# Shaping a nanobody interface against a regulatory domain protein

The target was a regulatory domain protein, possibly a single domain of a longer chain. The site comprised its N-terminal helix and a neighbouring surface of helix and loop.

Target sequence: MPVVAEVKGNVDRAARKVFDRAIDVAGGLRKLVEHRNLTWLPSLAEAAYVVVMKEVGGMTAKAIAAELGITEATVRNITSSDPEEVRRYLSGELPDLSEHVAGGLAKLAFGQLREEGKI

Starting nanobody: QLQLVESGGGLVQAGGSLRLSCTASGSYVAMGWFRQGPGKEREFVAYIWGIGSSTYYADSVKGRFTISRDNAKNTLYLQMNSLKSEDTAVYYCAAATSIFSGSAVWGKGTRVTVSS

Modelled complex:
């Protein structure tokens, strides 16, 4: 289906841009080699899609949850994450490795891309 | 069960304009326009997804066609300007009901004939 393929492709590309930028914000690929535990990376991928579907797609938490096979609570946790806590985490002030770090990181990355006109 | 009803097709002279409408009876993720000319395969024209800022056009219609949406009326529009005989086709409205599951709904089509 052409319209379905076009939408899926655009969503995938946007989510990938957010994910890649989030890695840069977190210190880049080299920094990932230094991390002892990278369990937050799958959560970051999930958060990148959630942020794109909400901010670009205008989708409800219910619709996003259905598309990704996750709970509405998880979607709301991601969308309500505070990007400023990510900056505190990265500075060492908040050594928190919860799903909220991934959500905030995705939101920060998206905001930077939007300000730059790249998303 | 999502249904799509197109309208606005007709006969128009080359260089003229038409506006197509498509009203949806339910929820969707994206909507767009496709067309099938005589003896041709169905081809992409334009689609919109999200809050209305995410529009995409086929190269053959860029600058001449404008897709837009009225969310309050759940209606998609295609403004077609500077029409050419090559634009003669049945125009179909299509909606994606899911991003990843491949679900889509098609309207019955509305005929546009551009005379020289």
């Amino acid at each position: 289906m052409p319209v379905v393929a076009e939408v899926k492709g655009n969503v995938d590309r946007a989510a990938r841009k957010v994910f890649d930028r989030a890695i840069d914000v977190a210190g880049g690929l080299r920094k990932l080699v230094e991390h002892r535990n990278l369990t937050w990376l799958p959560s970051l991928a999930e958060a990148a899609y959630v942020v794109v579907m909400k901010e670009v797609g205008g989708m409800t938490a219910k619709a996003i949850a259905a598309e990704l096979g996750i709970t509405e609570a998880t979607v709301r946790n991601i969308t309500s994450s505070d990007p400023e806590e990510v900056r505190r985490y990265l500075s060492g002030e908040l050594p928190d490795l919860s799903e909220h770090v991934a959500g905030g990181l995705a939101k920060l990355a998206f905001g930077q891309l939007r300000e730059e006109g790249k998303i | 069960q999502l249904q799509l009803v197109e309208s606005g097709g007709g006969l128009v002279q080359a260089g003229g304009s038409l506006r197509l409408s498509c009203t949806a009876s339910g929820s969707y993720v994206a909507m767009g326009w496709f067309r099938q000319g005589p003896g041709k395969e169905r081809e992409f024209v334009a689609y919109i997804w999200g809050i209305g800022s995410s529009t995409y056009y086929a190269d053959s219609v860029k600058g001449r066609f404008t897709i837009s949406r009225d969310n309050a009326k759940n209606t998609l529009y295609l403004q077609m300007n500077s029409l050419k005989s090559e634009d003669t086709a049945v125009y179909y409205c299509a909606a994606a009901t899911s991003i990843f599951s491949g679900s889509a709904v098609w309207g019955k089509g509305t005929r546009v004939t551009v005379s020289s």

All structures and binding outcomes here were predicted by computer rather than measured. Numbering runs sequentially along each chain and follows no antibody scheme. Each candidate was made from, and compared with, the incumbent, meaning the best design so far. Edits always refer to the binder.

## The CDR3 loop

The first candidate was G50A/I99L. G50 had only grazed target G57, whereas I99 had rested against target V7, K8, V11, M53, M59 and E67, its backbone hydrogen-bonded to E67. Predicted binding was greatly reduced. No reliable pose emerged, so contacts could not explain the loss or assign it to either edit.

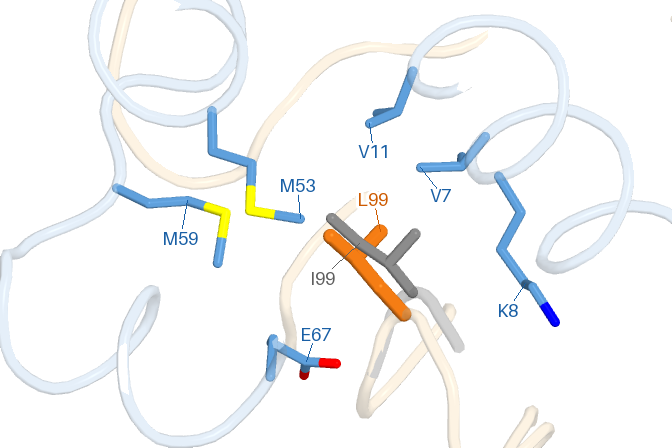
I99L is shown with the old side chain in gray, the new one in orange, and target V7, K8, V11, M53, M59 and E67 in blue. The close-ups each come from a single predicted structure, whose polar contacts are dashed; a bond that most other predictions lack is treated as absent in the text.

A96V enlarged an alanine that had touched target V4. Predicted binding was improved, and this candidate became the incumbent. The valine reached both V3 and V4, suggesting that its extra methyl groups fitted this hydrophobic face of the target helix more fully.

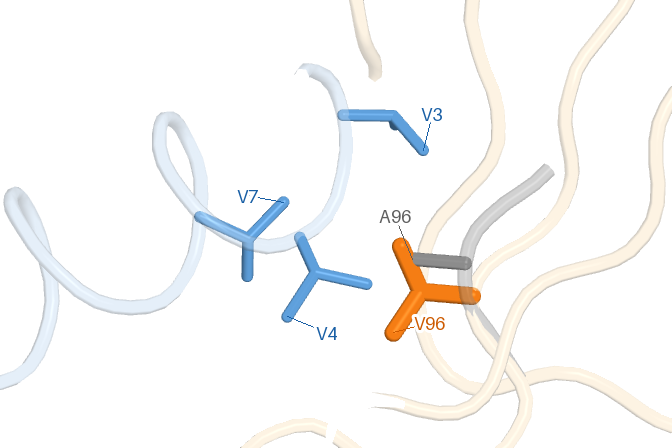
A96V is shown beside target V3, V4 and V7.

V96A/I99V shortened the valine against target V3 and V4 and the isoleucine against target V7, K8 and E67. It underperformed in silico. A96 still touched V3 and V4, while V99 traded target K8 for V11 and M59. Less hydrophobic bulk may have loosened the fit at either position.

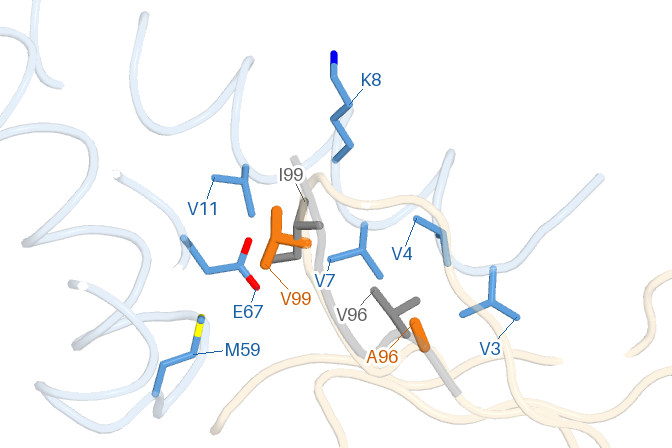
V96A/I99V is shown with target V3, V4, V7, K8, V11, M59 and E67.

## The middle of the target's first helix

Y47H replaced a tyrosine that had lain against target E6 and V7 and hydrogen-bonded to N10. The candidate was expected to be a much weaker binder. Histidine kept the E6 and V7 contacts but lost the bond, probably because it lacked the reach of the tyrosine hydroxyl.

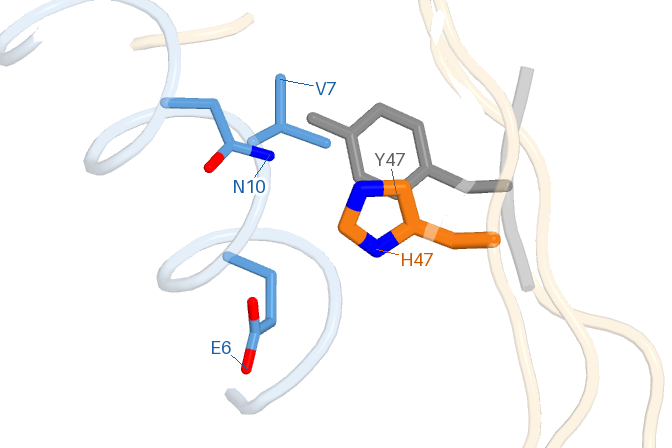
Y47H is shown beside target E6, V7 and N10.

I99L, now alone, moved the branch point of the side chain that had met target V7, K8 and E67. Predicted binding was weaker. Leucine kept the backbone bond to E67 but nestled only against target V7 and V11. Since the two residues are isomers, shape was the likely cause.

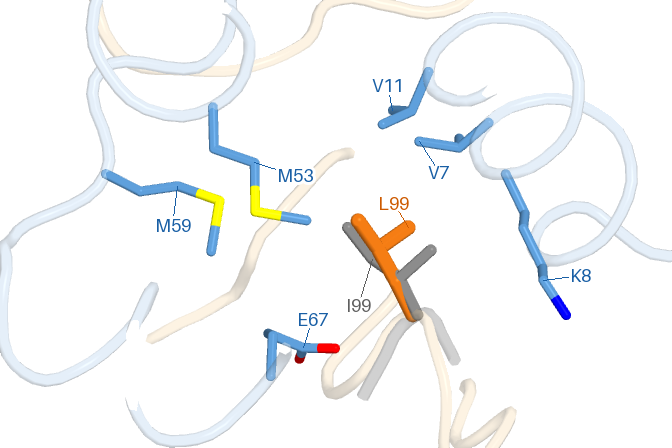
I99L is shown among target V7, K8, V11, M53, M59 and E67.

## CDR2 and the helix end

G52S added a side chain where glycine had brushed target G57 and G58. It outperformed the incumbent in silico and was carried forward. Serine hydrogen-bonded to the backbone of target V56 and settled against G57, with which it formed a backbone-to-backbone bond. Helix ends often leave backbone groups unpaired, which may explain why a small polar residue suited this spot.

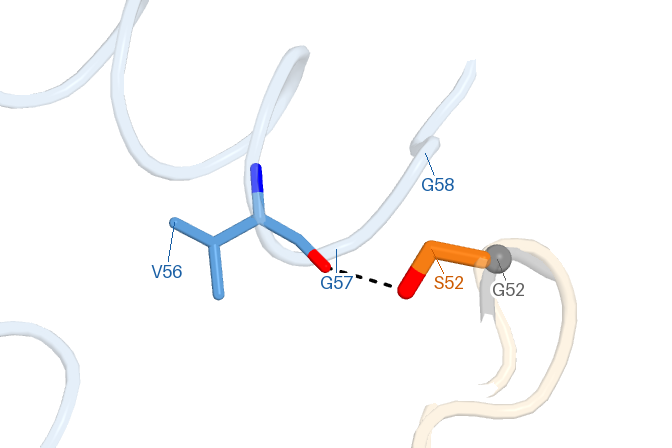
G52S is shown beside target V56, G57 and G58.

## Along the N-terminal helix and its flanks

Y47F/S98D removed the hydroxyl from Y47, which had contacted target E6, V7 and N10 and hydrogen-bonded to N10. It also placed a charge at S98, previously in marginal contact with target V4 and E67. The predicted effect was strongly negative. Without a dependable pose, loss of the bond and repulsion from E67 both remained conjectures.

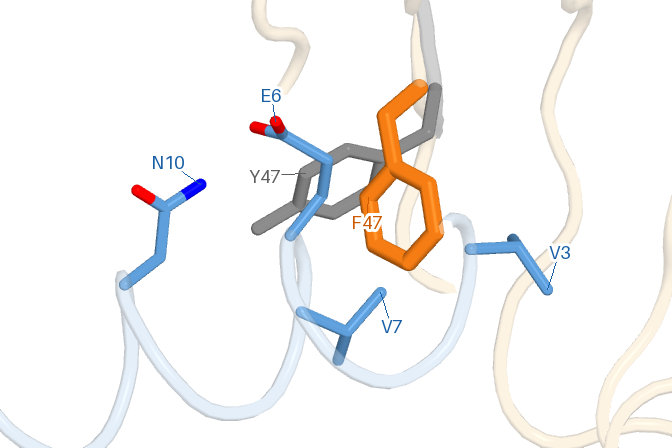
Y47F is laid onto the earlier design's pose, with target V3, E6, V7 and N10.

Y47I/A104M exchanged the same tyrosine for a branched aliphatic residue and lengthened an alanine that had skimmed target M1, V3 and V4. Predicted binding was much weaker. The pose shifted, leaving I47 on target V3 and M104 on M1, while binder F34 lost target P2 and V3. Removing the tyrosine plausibly unseated the nanobody, although A104M could have contributed.

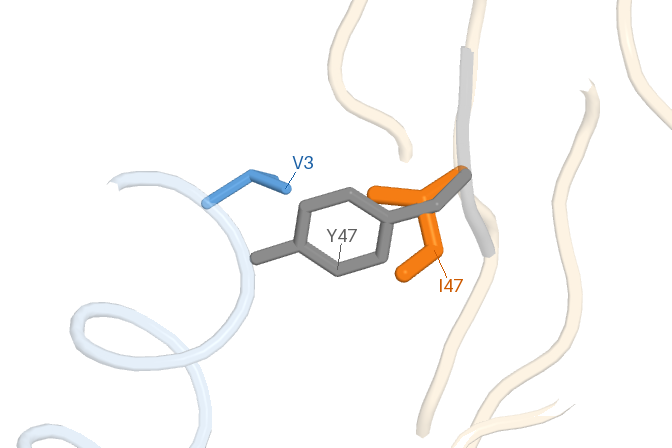
Y47I is shown near target V3, with the old binder laid onto the new pose.

A30V/Y47M altered an alanine touching target V7 along with the tyrosine spanning E6, V7 and N10. Predicted binding was reduced. V30 stayed on V7, and M47 reached V7 and N10 without the hydrogen bond. This hinted that packing could not replace that bond, though the edits were not separated.

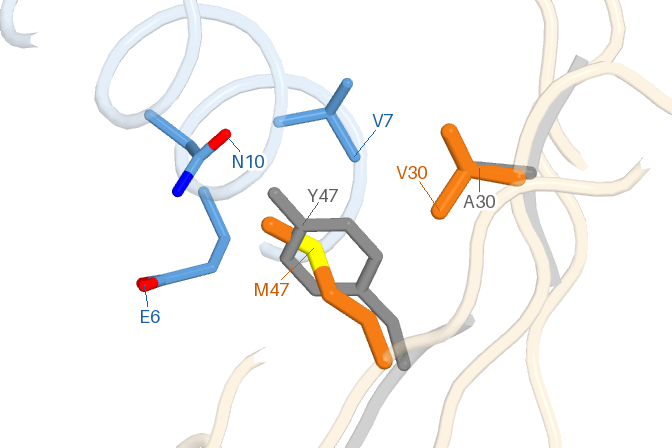
A30V/Y47M is shown with target E6, V7 and N10.

## Around the rim

S98L introduced a larger, hydrophobic residue where serine had scarcely met target V4 and E67. Predicted binding was essentially unchanged, and the incumbent stayed. Leucine made equally little contact, so its added surface probably went unused.

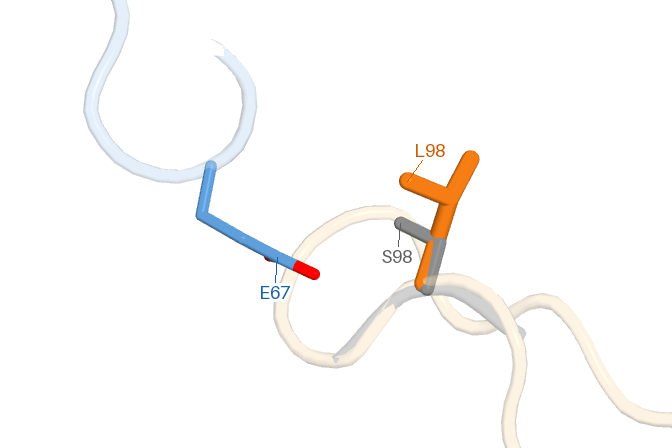
S98L is shown near target E67.

S52G/Y56F removed the serine bonded to target V56 and G57 and the hydroxyl of binder Y56, a residue that had leaned on target N10. The candidate underperformed in silico. F56 still touched N10, but G52 had no persistent contact and binder I51 lost target G58. The serine's removal was therefore the likelier cause.

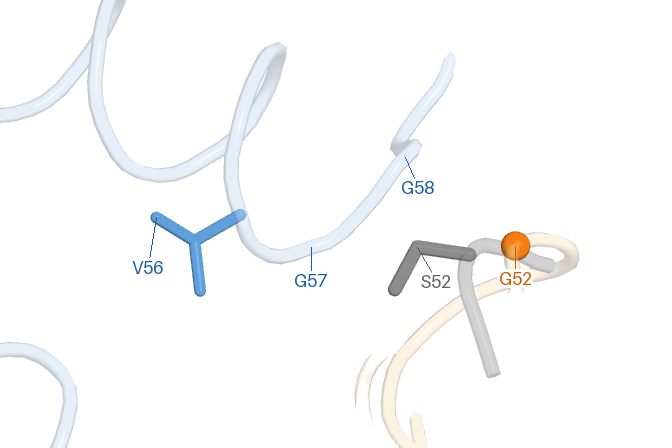
S52G is shown beside target V56, G57 and G58.

V29I/A104E extended a valine that had touched target M59 and the alanine lying loosely by target M1, V3 and V4. The candidate was expected to be a stronger binder and became the incumbent. I29 added target E67, while E104 lay against M1, V3 and V4 and hydrogen-bonded to the backbones of V3 and V4. A carboxylate suits the free amide groups at the start of a helix, although either edit could have supplied the gain.

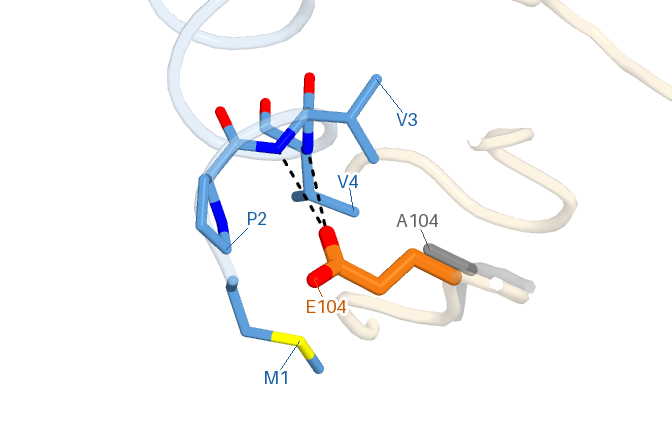
A104E is shown with target M1, P2, V3 and V4.

I51K/F100Y changed an isoleucine on target G58 and a phenylalanine among target K8, Y49, M53, E67 and L68. The predicted effect was positive, and both edits were retained. K51 reached target T60 as well as G58. Y100 kept K8, M53 and a backbone bond to E67, gave up the other packing, and hydrogen-bonded to target D12. Either new interaction might have helped.

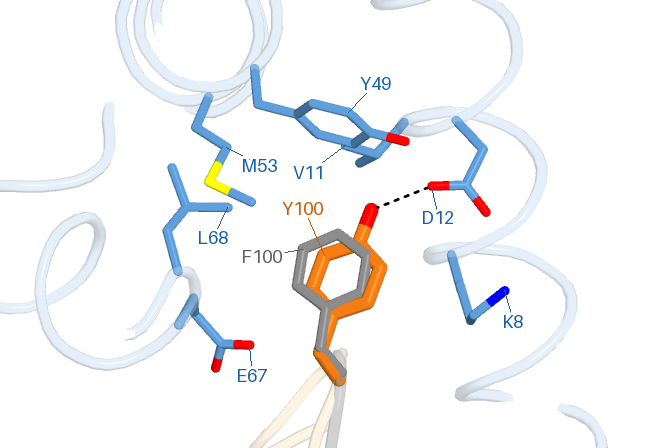
F100Y is shown among target K8, V11, D12, Y49, M53, E67 and L68.

## CDR3 against the helices

V96A trimmed the valine that by then touched target V3, V4 and V7. Predicted binding was sharply reduced. Alanine reached only V4. Together with the earlier gain from the opposite edit, this suggested that valine filled a space alanine could not.

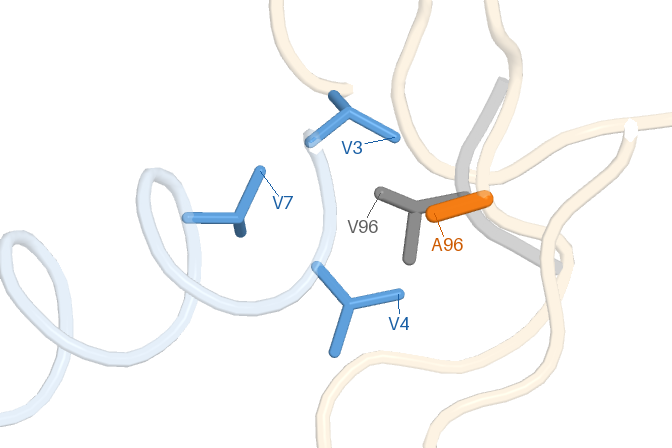
V96A is shown beside target V3, V4 and V7.

I99Y put an aromatic ring where isoleucine had fitted against target V7, K8 and E67. The candidate was expected to be a far weaker binder. The ring may have been too bulky, but there was no trustworthy pose in which to check this.

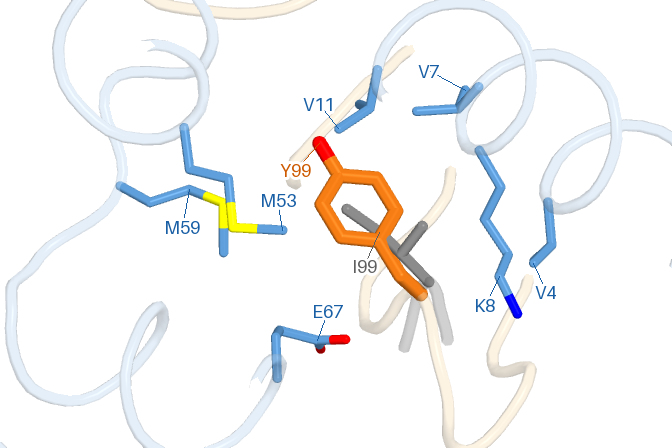
I99Y is shown with target V4, V7, K8, V11, M53, M59 and E67.

S98G/I99L changed the serine at the fringe of target V4 and E67 and the isoleucine against V7, K8 and E67. It underperformed markedly in silico. G98 only grazed V4, and L99 touched target K8, V11, M59 and E67 but lost V7 and the backbone bond to E67. Glycine's flexibility may have compounded leucine's poorer fit.

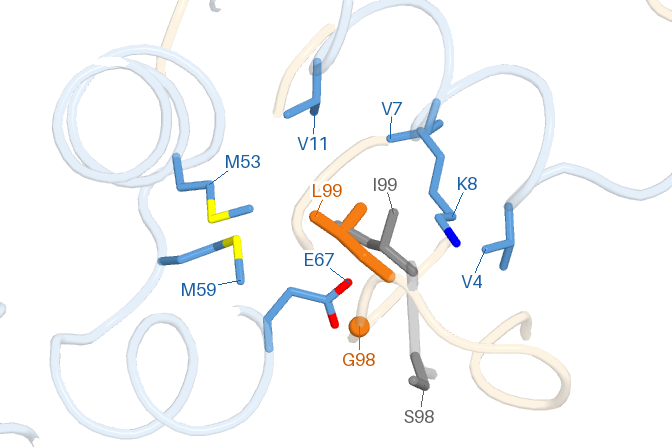
S98G/I99L is shown with target V4, V7, K8, V11, M53, M59 and E67.

Y100R/E104V replaced the tyrosine that had touched target K8 and M53 and bonded to D12, and the glutamate bonded to the target backbone at V3 and V4. Predicted binding was far weaker. In a shifted pose, R100 turned to target E67 and the backbone of A66, while V104 hardly reached M1 and V4. The lost hydrogen bonds offered a likely reason, with each edit's share unknown.

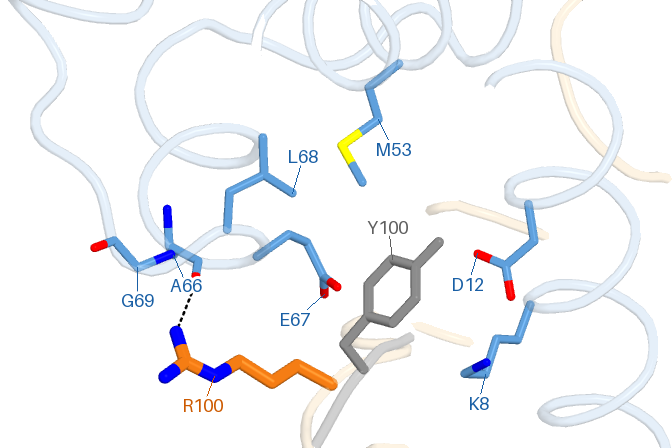
Y100R is shown among target K8, D12, M53, A66, E67, L68 and G69.

## From the centre of the site to the N-terminus

W49M replaced the binder tryptophan that had bridged target V7, V11, G57 and M59. The predicted effect was negative. Methionine retained only V7 and G57, suggesting that the broad ring spanned helix and loop better than a slender chain.

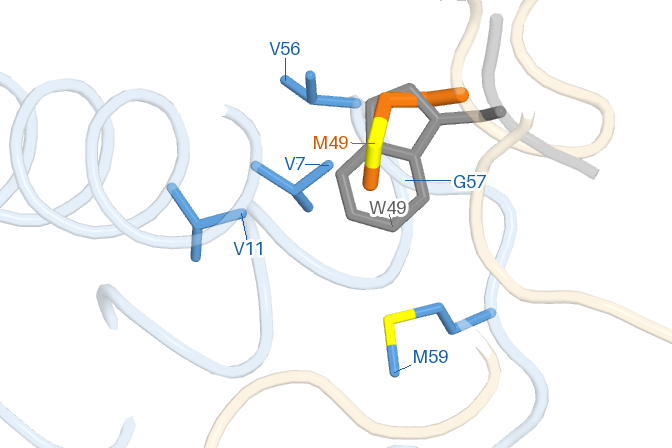
W49M is shown with target V7, V11, V56, G57 and M59.

S103V altered a serine in glancing contact with target M1 and V4. Predicted binding was greatly reduced. Valine made no lasting contact, so local packing did not explain the drop. Elsewhere, binder Y47, W49 and S52 lost packing against target N10, V7 and G57, respectively, which may reflect an indirect effect through loop shape.

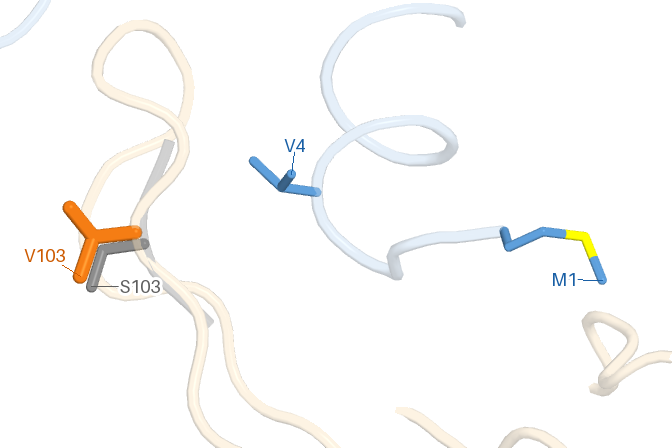
S103V is shown near target M1 and V4.

## The whole interface

The best design carried V29I/I51K/G52S/A96V/F100Y/A104E. It was expected to be a much stronger binder than the starting nanobody, and its interface was modelled with confidence.

Final sequence: QLQLVESGGGLVQAGGSLRLSCTASGSYIAMGWFRQGPGKEREFVAYIWGKSSSTYYADSVKGRFTISRDNAKNTLYLQMNSLKSEDTAVYYCAAVTSIYSGSEVWGKGTRVTVSS

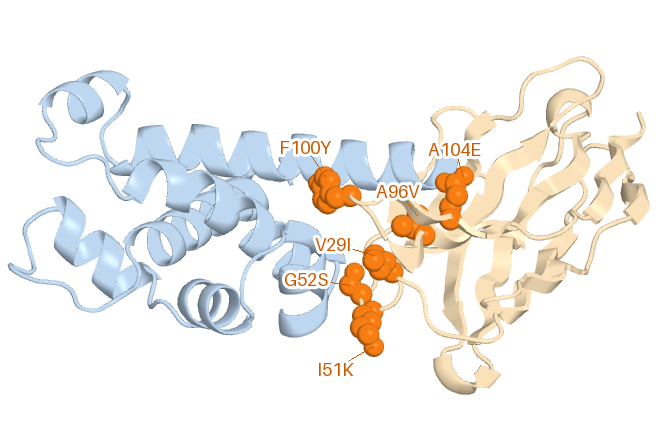
The final complex is shown with the target in pale blue, the binder in pale orange, and side chains that differ from the start as orange spheres.

At the centre, the predictions favored closely fitted side chains along the target's first helix. These were binder V96 against target V3, V4 and V7, binder I99 against target V7, K8 and E67, and the broad ring of binder W49 between helix and loop. Binder Y47 combined aromatic packing with a hydrogen bond to target N10 that no replacement was seen to reproduce.

Around that core, they favored polar groups with nearby partners, most clearly binder S52 at the backbone of target V56. Binder E104 at the helix start and Y100 at target D12 fitted the same pattern, but their gains came jointly with I29 and K51, respectively.

The predictions argued against replacing binder Y47, shrinking W49 or V96, reshaping I99, or putting valine at position 103. Leucine at binder position 98 was tolerated without benefit, which suggested that added hydrophobic bulk was useful only where the target offered a surface to fit it.